# Tuning a minibinder against a Halobaculum Hsp20 protein

The target is an Hsp20/alpha crystallin family protein from Halobaculum, a member of the small heat shock protein family. The sequence used here may represent just one domain.

Target sequence: MSSFPFNETQVESRGGETSQATDWNVTQSTQEPTFQPNQQRFAYPDVDIVDAGDSVIAYVDLPGYDADDIRVRIDQQTLLIDATREEEIGETDTVVARERPTTVERMVTLPAVVRAGGAEAELNDGVCMISLPKAATDRYEEIHVKGE

The binding site lies mostly on the target's strands, which contribute F42, A43, R73, I74, D75, T78, L80, E105, R106, M107 and T109. Loops add Y44, D46, Q76 and Q77.

Starting binder sequence: PPLSPSRQFIAYAGELSQSGKPENRRAAIDTAQNGVHLAQTEEQKRVFEEILARIEAGEPFTVRSFPDAEAIDEFLETEPGEIMLEIARDLRNQ

This 94-residue minibinder faced the site with helix 2, helix 5 and its C-terminal tail. A script chose the mutations, and each variant was compared with the baseline, the best design up to that point. All structures and binding effects here came from computation, not from experiment.

## 1. L91M

L91M, in binder helix 5, made essentially no difference to predicted binding. Leucine had rested against the target's aromatic F42 and Y44, and methionine, similarly sized and nonpolar, reached both. Binder E23 lost its hold on Y44, with no evident net cost. The starting design remained the baseline.

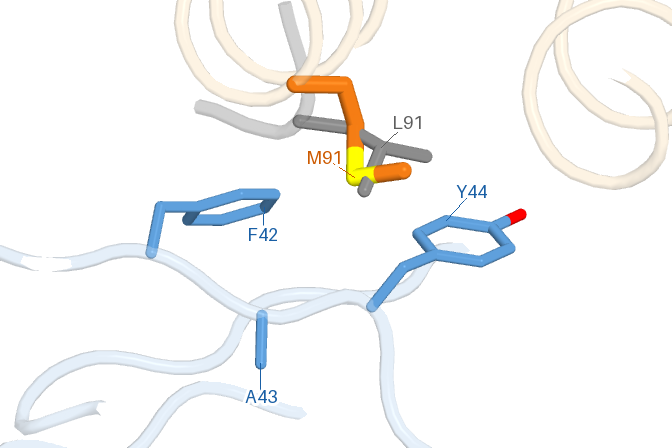
L91M beside target F42, A43 and Y44, with the old side chain in gray, the new one in orange and target residues in blue. Here and below, any dashes link polar atoms that lie close in one sampled model; the discussion ignores those that don't recur across predictions.

## 2. I83Y

With I83Y, also in helix 5, the model found binding about as likely as before. Isoleucine had touched target L80 and M107. Tyrosine kept L80, gave up M107 and hydrogen-bonded to the backbone of target I81. Elsewhere, binder N34, I87 and L91 each lost an interaction, so gains and losses may have canceled. The baseline kept isoleucine.

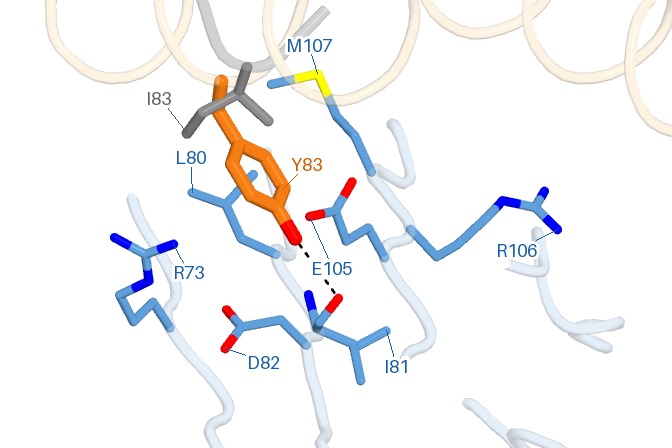
I83Y with nearby target residues, including L80, I81 and M107.

## 3. H37Q

The helix 2 mutation H37Q was a predicted loss and was dropped. Histidine and glutamine both lay against target T109, so the contacts do not explain the difference.

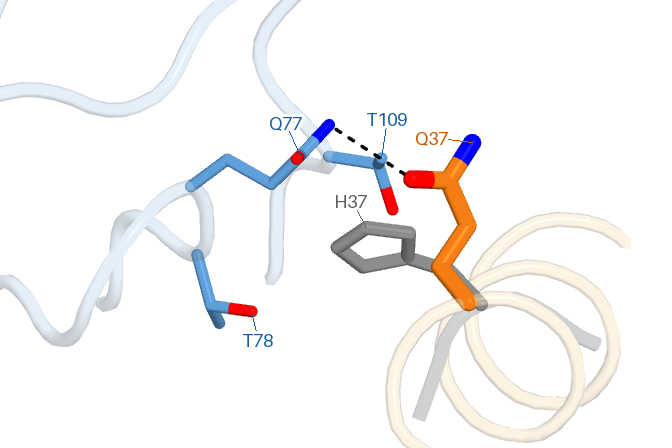
H37Q alongside target Q77, T78 and T109.

## 4. L91E

L91E was predicted to destabilize the complex severely and was discarded. Leucine had covered target F42 and Y44, whereas with glutamate the model could not place the binder reliably. A carboxylate is costly to pull out of water, and these aromatic rings probably offered little in return.

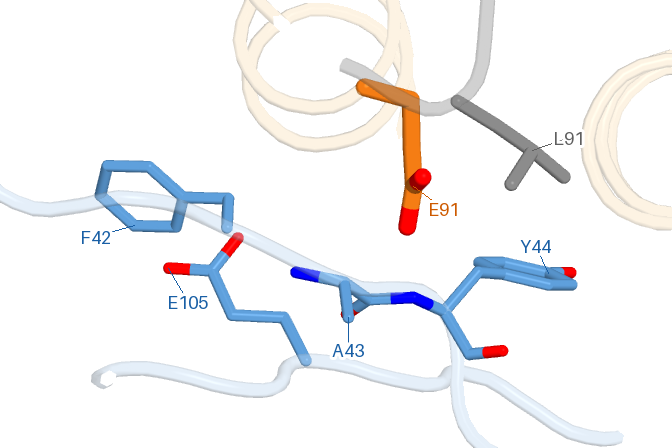
L91E near target F42, A43, Y44 and E105.

## 5. I83K

I83K made binding far less likely, by the model, and was rejected. No dependable binding arrangement emerged, so lysine's contacts are unknown. Since isoleucine and tyrosine had both worked against target L80, the likely problem was a charge on a hydrophobic patch.

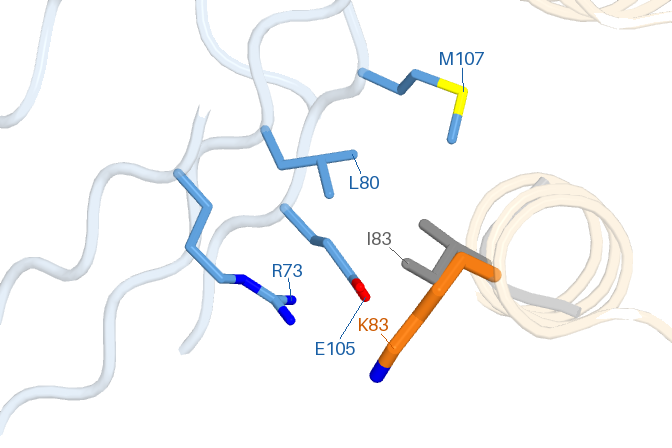
The I83K variant laid onto the earlier design's pose, with target R73, L80, E105 and M107.

## 6. Q94A

At the binder's C-terminus, Q94A left predicted stability about level. Glutamine had touched target F42 and hydrogen-bonded to its backbone. Alanine kept only the touch, suggesting that the bond added little, as is common where water can compete. The baseline was unchanged.

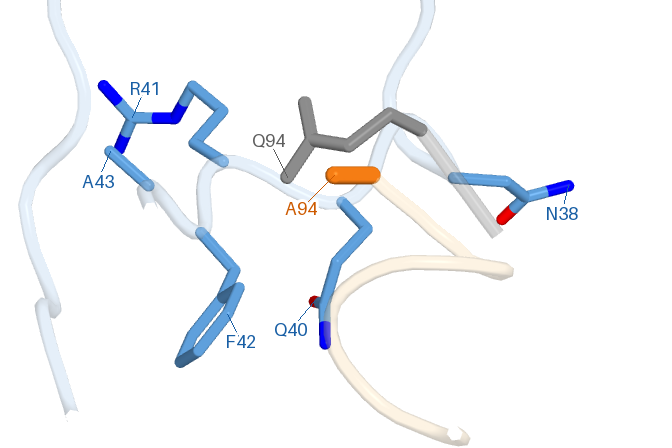
Q94A with surrounding target residues, including Q40, R41 and F42.

## 7. I87T

I87T, in helix 5, brought a large predicted loss and was not kept. Isoleucine had nestled among target Y44, E105 and R106, the last two offering nonpolar carbons beneath their charged tips. Threonine is shorter and more polar, and either difference could explain why the model no longer docked the binder with confidence.

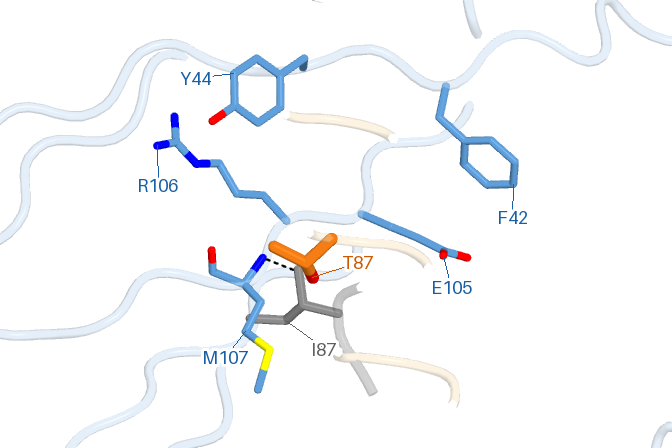
I87T among target F42, Y44, E105, R106 and M107.

## 8. I87V

I87V was also predicted to destabilize the complex sharply, so isoleucine stayed. Again the binder's placement was uncertain. Valine is nonpolar and only one carbon smaller than isoleucine, so polarity alone cannot account for both results. The shared shortfall was probably reach into the space beside target Y44.

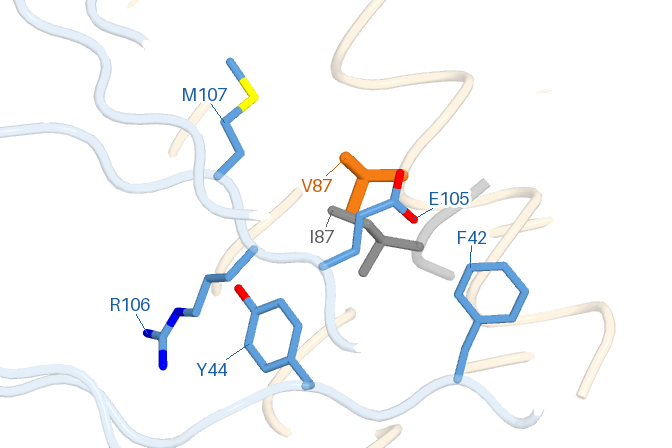
I87V and target F42, Y44, E105, R106 and M107.

## 9. I29R

I29R, in helix 2, was a predicted gain and became the new baseline. Neither residue made lasting contact with the target, so the contacts give no explanation. Arginine might suit the binder's own surface better, or complement the acidic target from a distance, but both ideas are guesses.

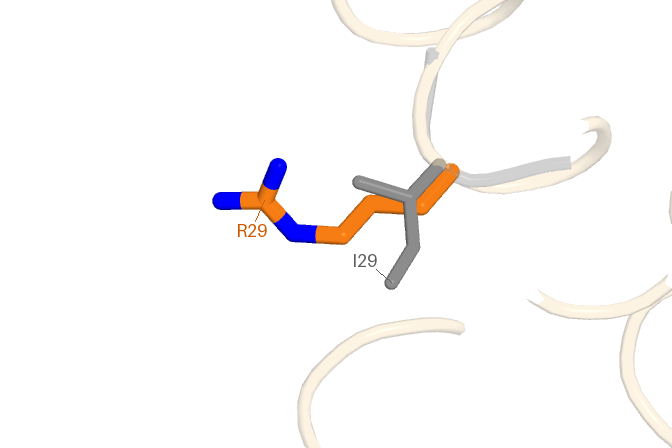
I29R, with the old binder laid onto the new pose and no target residue close enough to be drawn.

## 10. P80W

P80W, in helix 5, was predicted to stabilize the complex and joined R29 in the baseline. Proline had only grazed target M107. Tryptophan spread across target R73, I74, D75, T78, L80 and M107, its broad ring apparently covering surface that proline had left unused.

Helix 2 gained contacts too. Binder Q33 met target T109, N34 hydrogen-bonded to the T109 backbone, and L38 reached target D75.

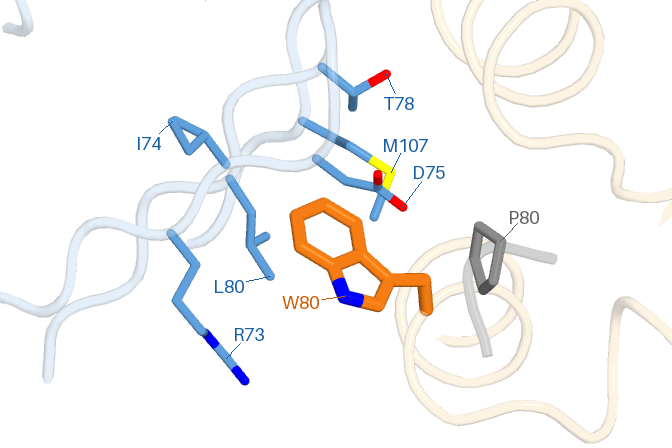
P80W with target R73, I74, D75, T78, L80 and M107.

## 11. Q94F

By the model, Q94F made the binder less likely to bind, and it was set aside. The terminal phenylalanine lay against target Q40, losing both the hydrogen bond and the contact that glutamine had made with F42. Alanine had managed without the bond, so leaving F42 altogether was the more plausible cost.

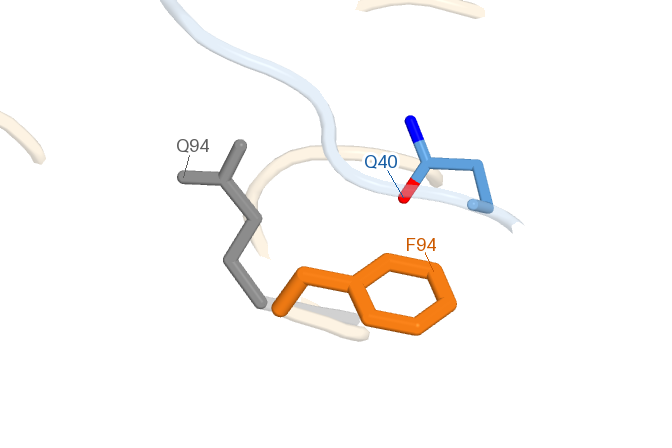
Q94F and target Q40, with the old binder laid onto the new pose.

## 12. L91G

For L91G, the predicted loss was large, and the baseline kept leucine. Glycine had no side chain to lay against target F42 and Y44, and binder I87 also slipped from target R106. Glycine can loosen a helix as well. Together with methionine and glutamate, this result pointed to a need for nonpolar bulk here.

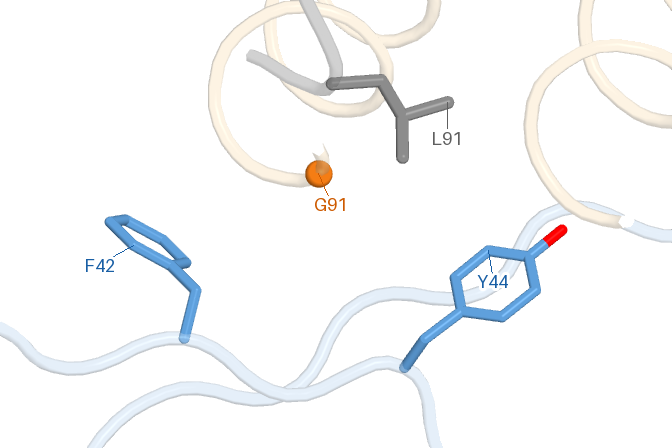
L91G opposite target F42 and Y44.

## 13. Q33R

Q33R, in helix 2, was predicted neither to stabilize nor to destabilize the complex appreciably. Arginine leaned on target T109 as glutamine had, and its charge found no partner. Either long polar side chain seemed adequate, and the baseline did not change.

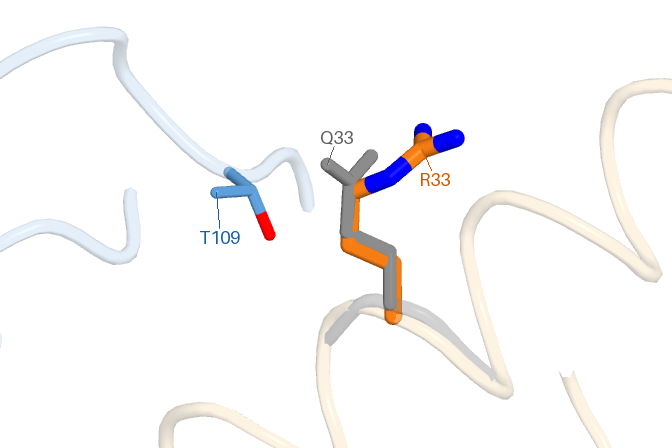
Q33R next to target T109.

## 14. Q94R

Q94R came out roughly even with the baseline in predicted binding and was not adopted. The binder shifted, and arginine touched target F42 without glutamine's backbone hydrogen bond. This echoed alanine: both replacements that stayed with F42 were tolerated.

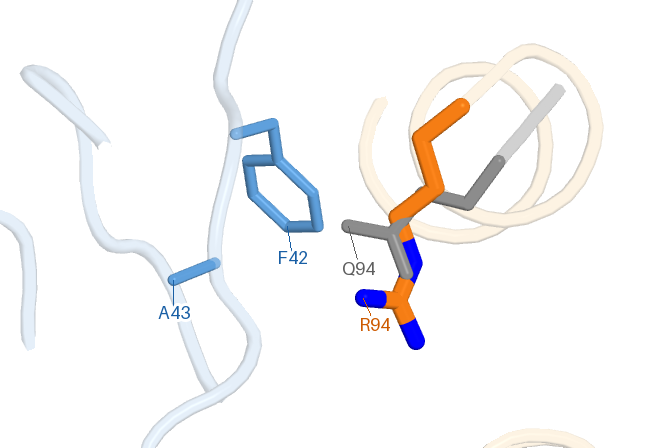
Q94R beside target F42 and A43.

## 15. N34A

N34A, in helix 2, made binding more likely, by the model, and entered the baseline. Asparagine had touched target M107 and hydrogen-bonded to the backbones of M107 and T109 and to the T109 side chain. Alanine retained only the nonpolar contact with M107.

The binder also repositioned. Its D30 picked up contacts with target Y44 and M107, and W80 formed a hydrogen bond to target D75 while leaving R73 and I74. Binder I87 lost target R106. A small, helix-favoring residue may have allowed a better overall fit, outweighing hydrogen bonds that perhaps barely repaid the cost of shedding water.

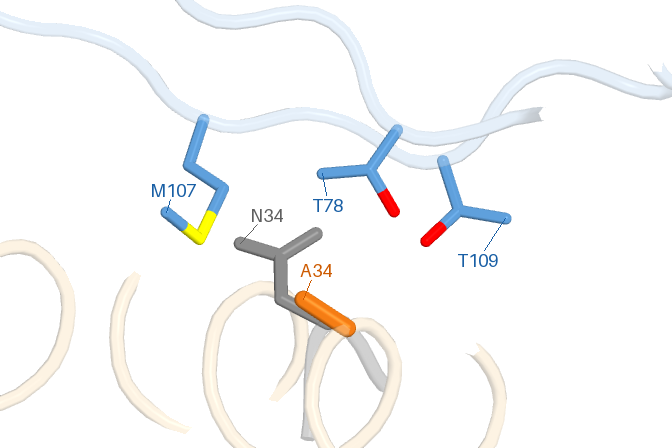
N34A with target T78, M107 and T109, the old binder laid onto the new pose.

## 16. W80K

W80K was predicted to destabilize the complex, so tryptophan was retained. Lysine replaced the hydrogen bond to target D75 with a salt bridge, but lost the ring's contacts with target T78, L80 and M107. Binder I87 also lost M107. One charge pair apparently could not replace that broad coverage.

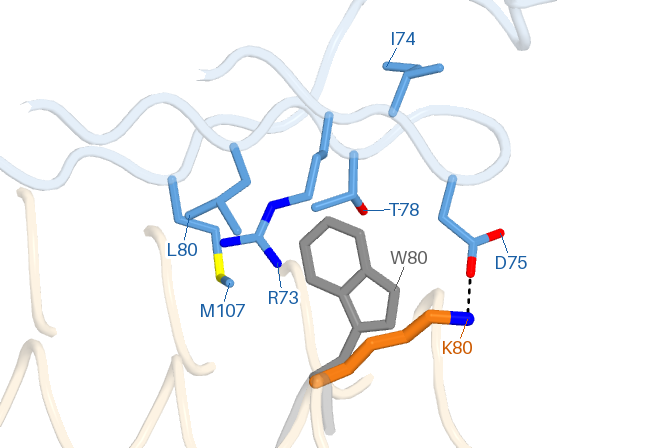
W80K with target R73, I74, D75, T78, L80 and M107.

## The resulting design

The best design carried I29R, P80W and N34A. By the model it was far more likely to bind than the starting design, and its interface was predicted with confidence.

Final binder sequence: PPLSPSRQFIAYAGELSQSGKPENRRAARDTAQAGVHLAQTEEQKRVFEEILARIEAGEPFTVRSFPDAEAIDEFLETEWGEIMLEIARDLRNQ

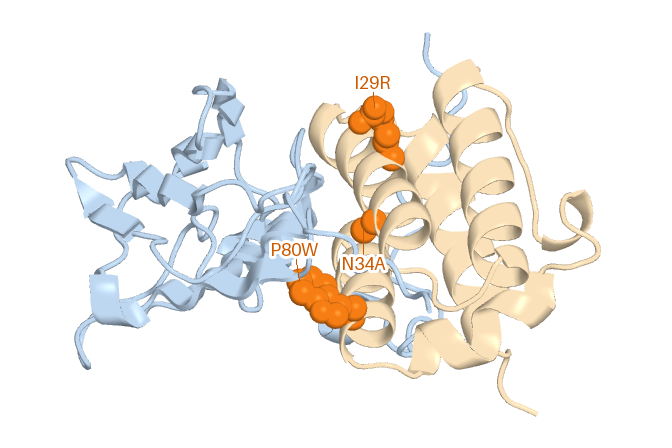
The whole final complex, with the target in pale blue, the binder in pale orange and side chains that differ from the start as orange spheres.

## What this target wants from a binder

The predictions favor a largely nonpolar face on binder helix 5. Position 80 did best with tryptophan, covering target D75, T78, L80 and M107. Position 83 accepted isoleucine or tyrosine against target L80, position 87 needed isoleucine's reach beside target Y44, and position 91 accepted leucine or methionine against target F42 and Y44.

On helix 2, they favor alanine at 34, histidine over glutamine at 37 and, for unclear reasons, arginine at 29. Position 33 took glutamine or arginine, and position 94 was forgiving as long as it touched target F42. Binder R26, D30 and E79 formed salt bridges with target D46, R106 and R73, respectively, though no variant tested their worth.

The predictions argue against lysine at 80 or 83, a shorter side chain at 87, glutamate or glycine at 91, and phenylalanine at 94. Overall, they favor well-fitted nonpolar coverage of this site over extra hydrogen bonds or charges within it.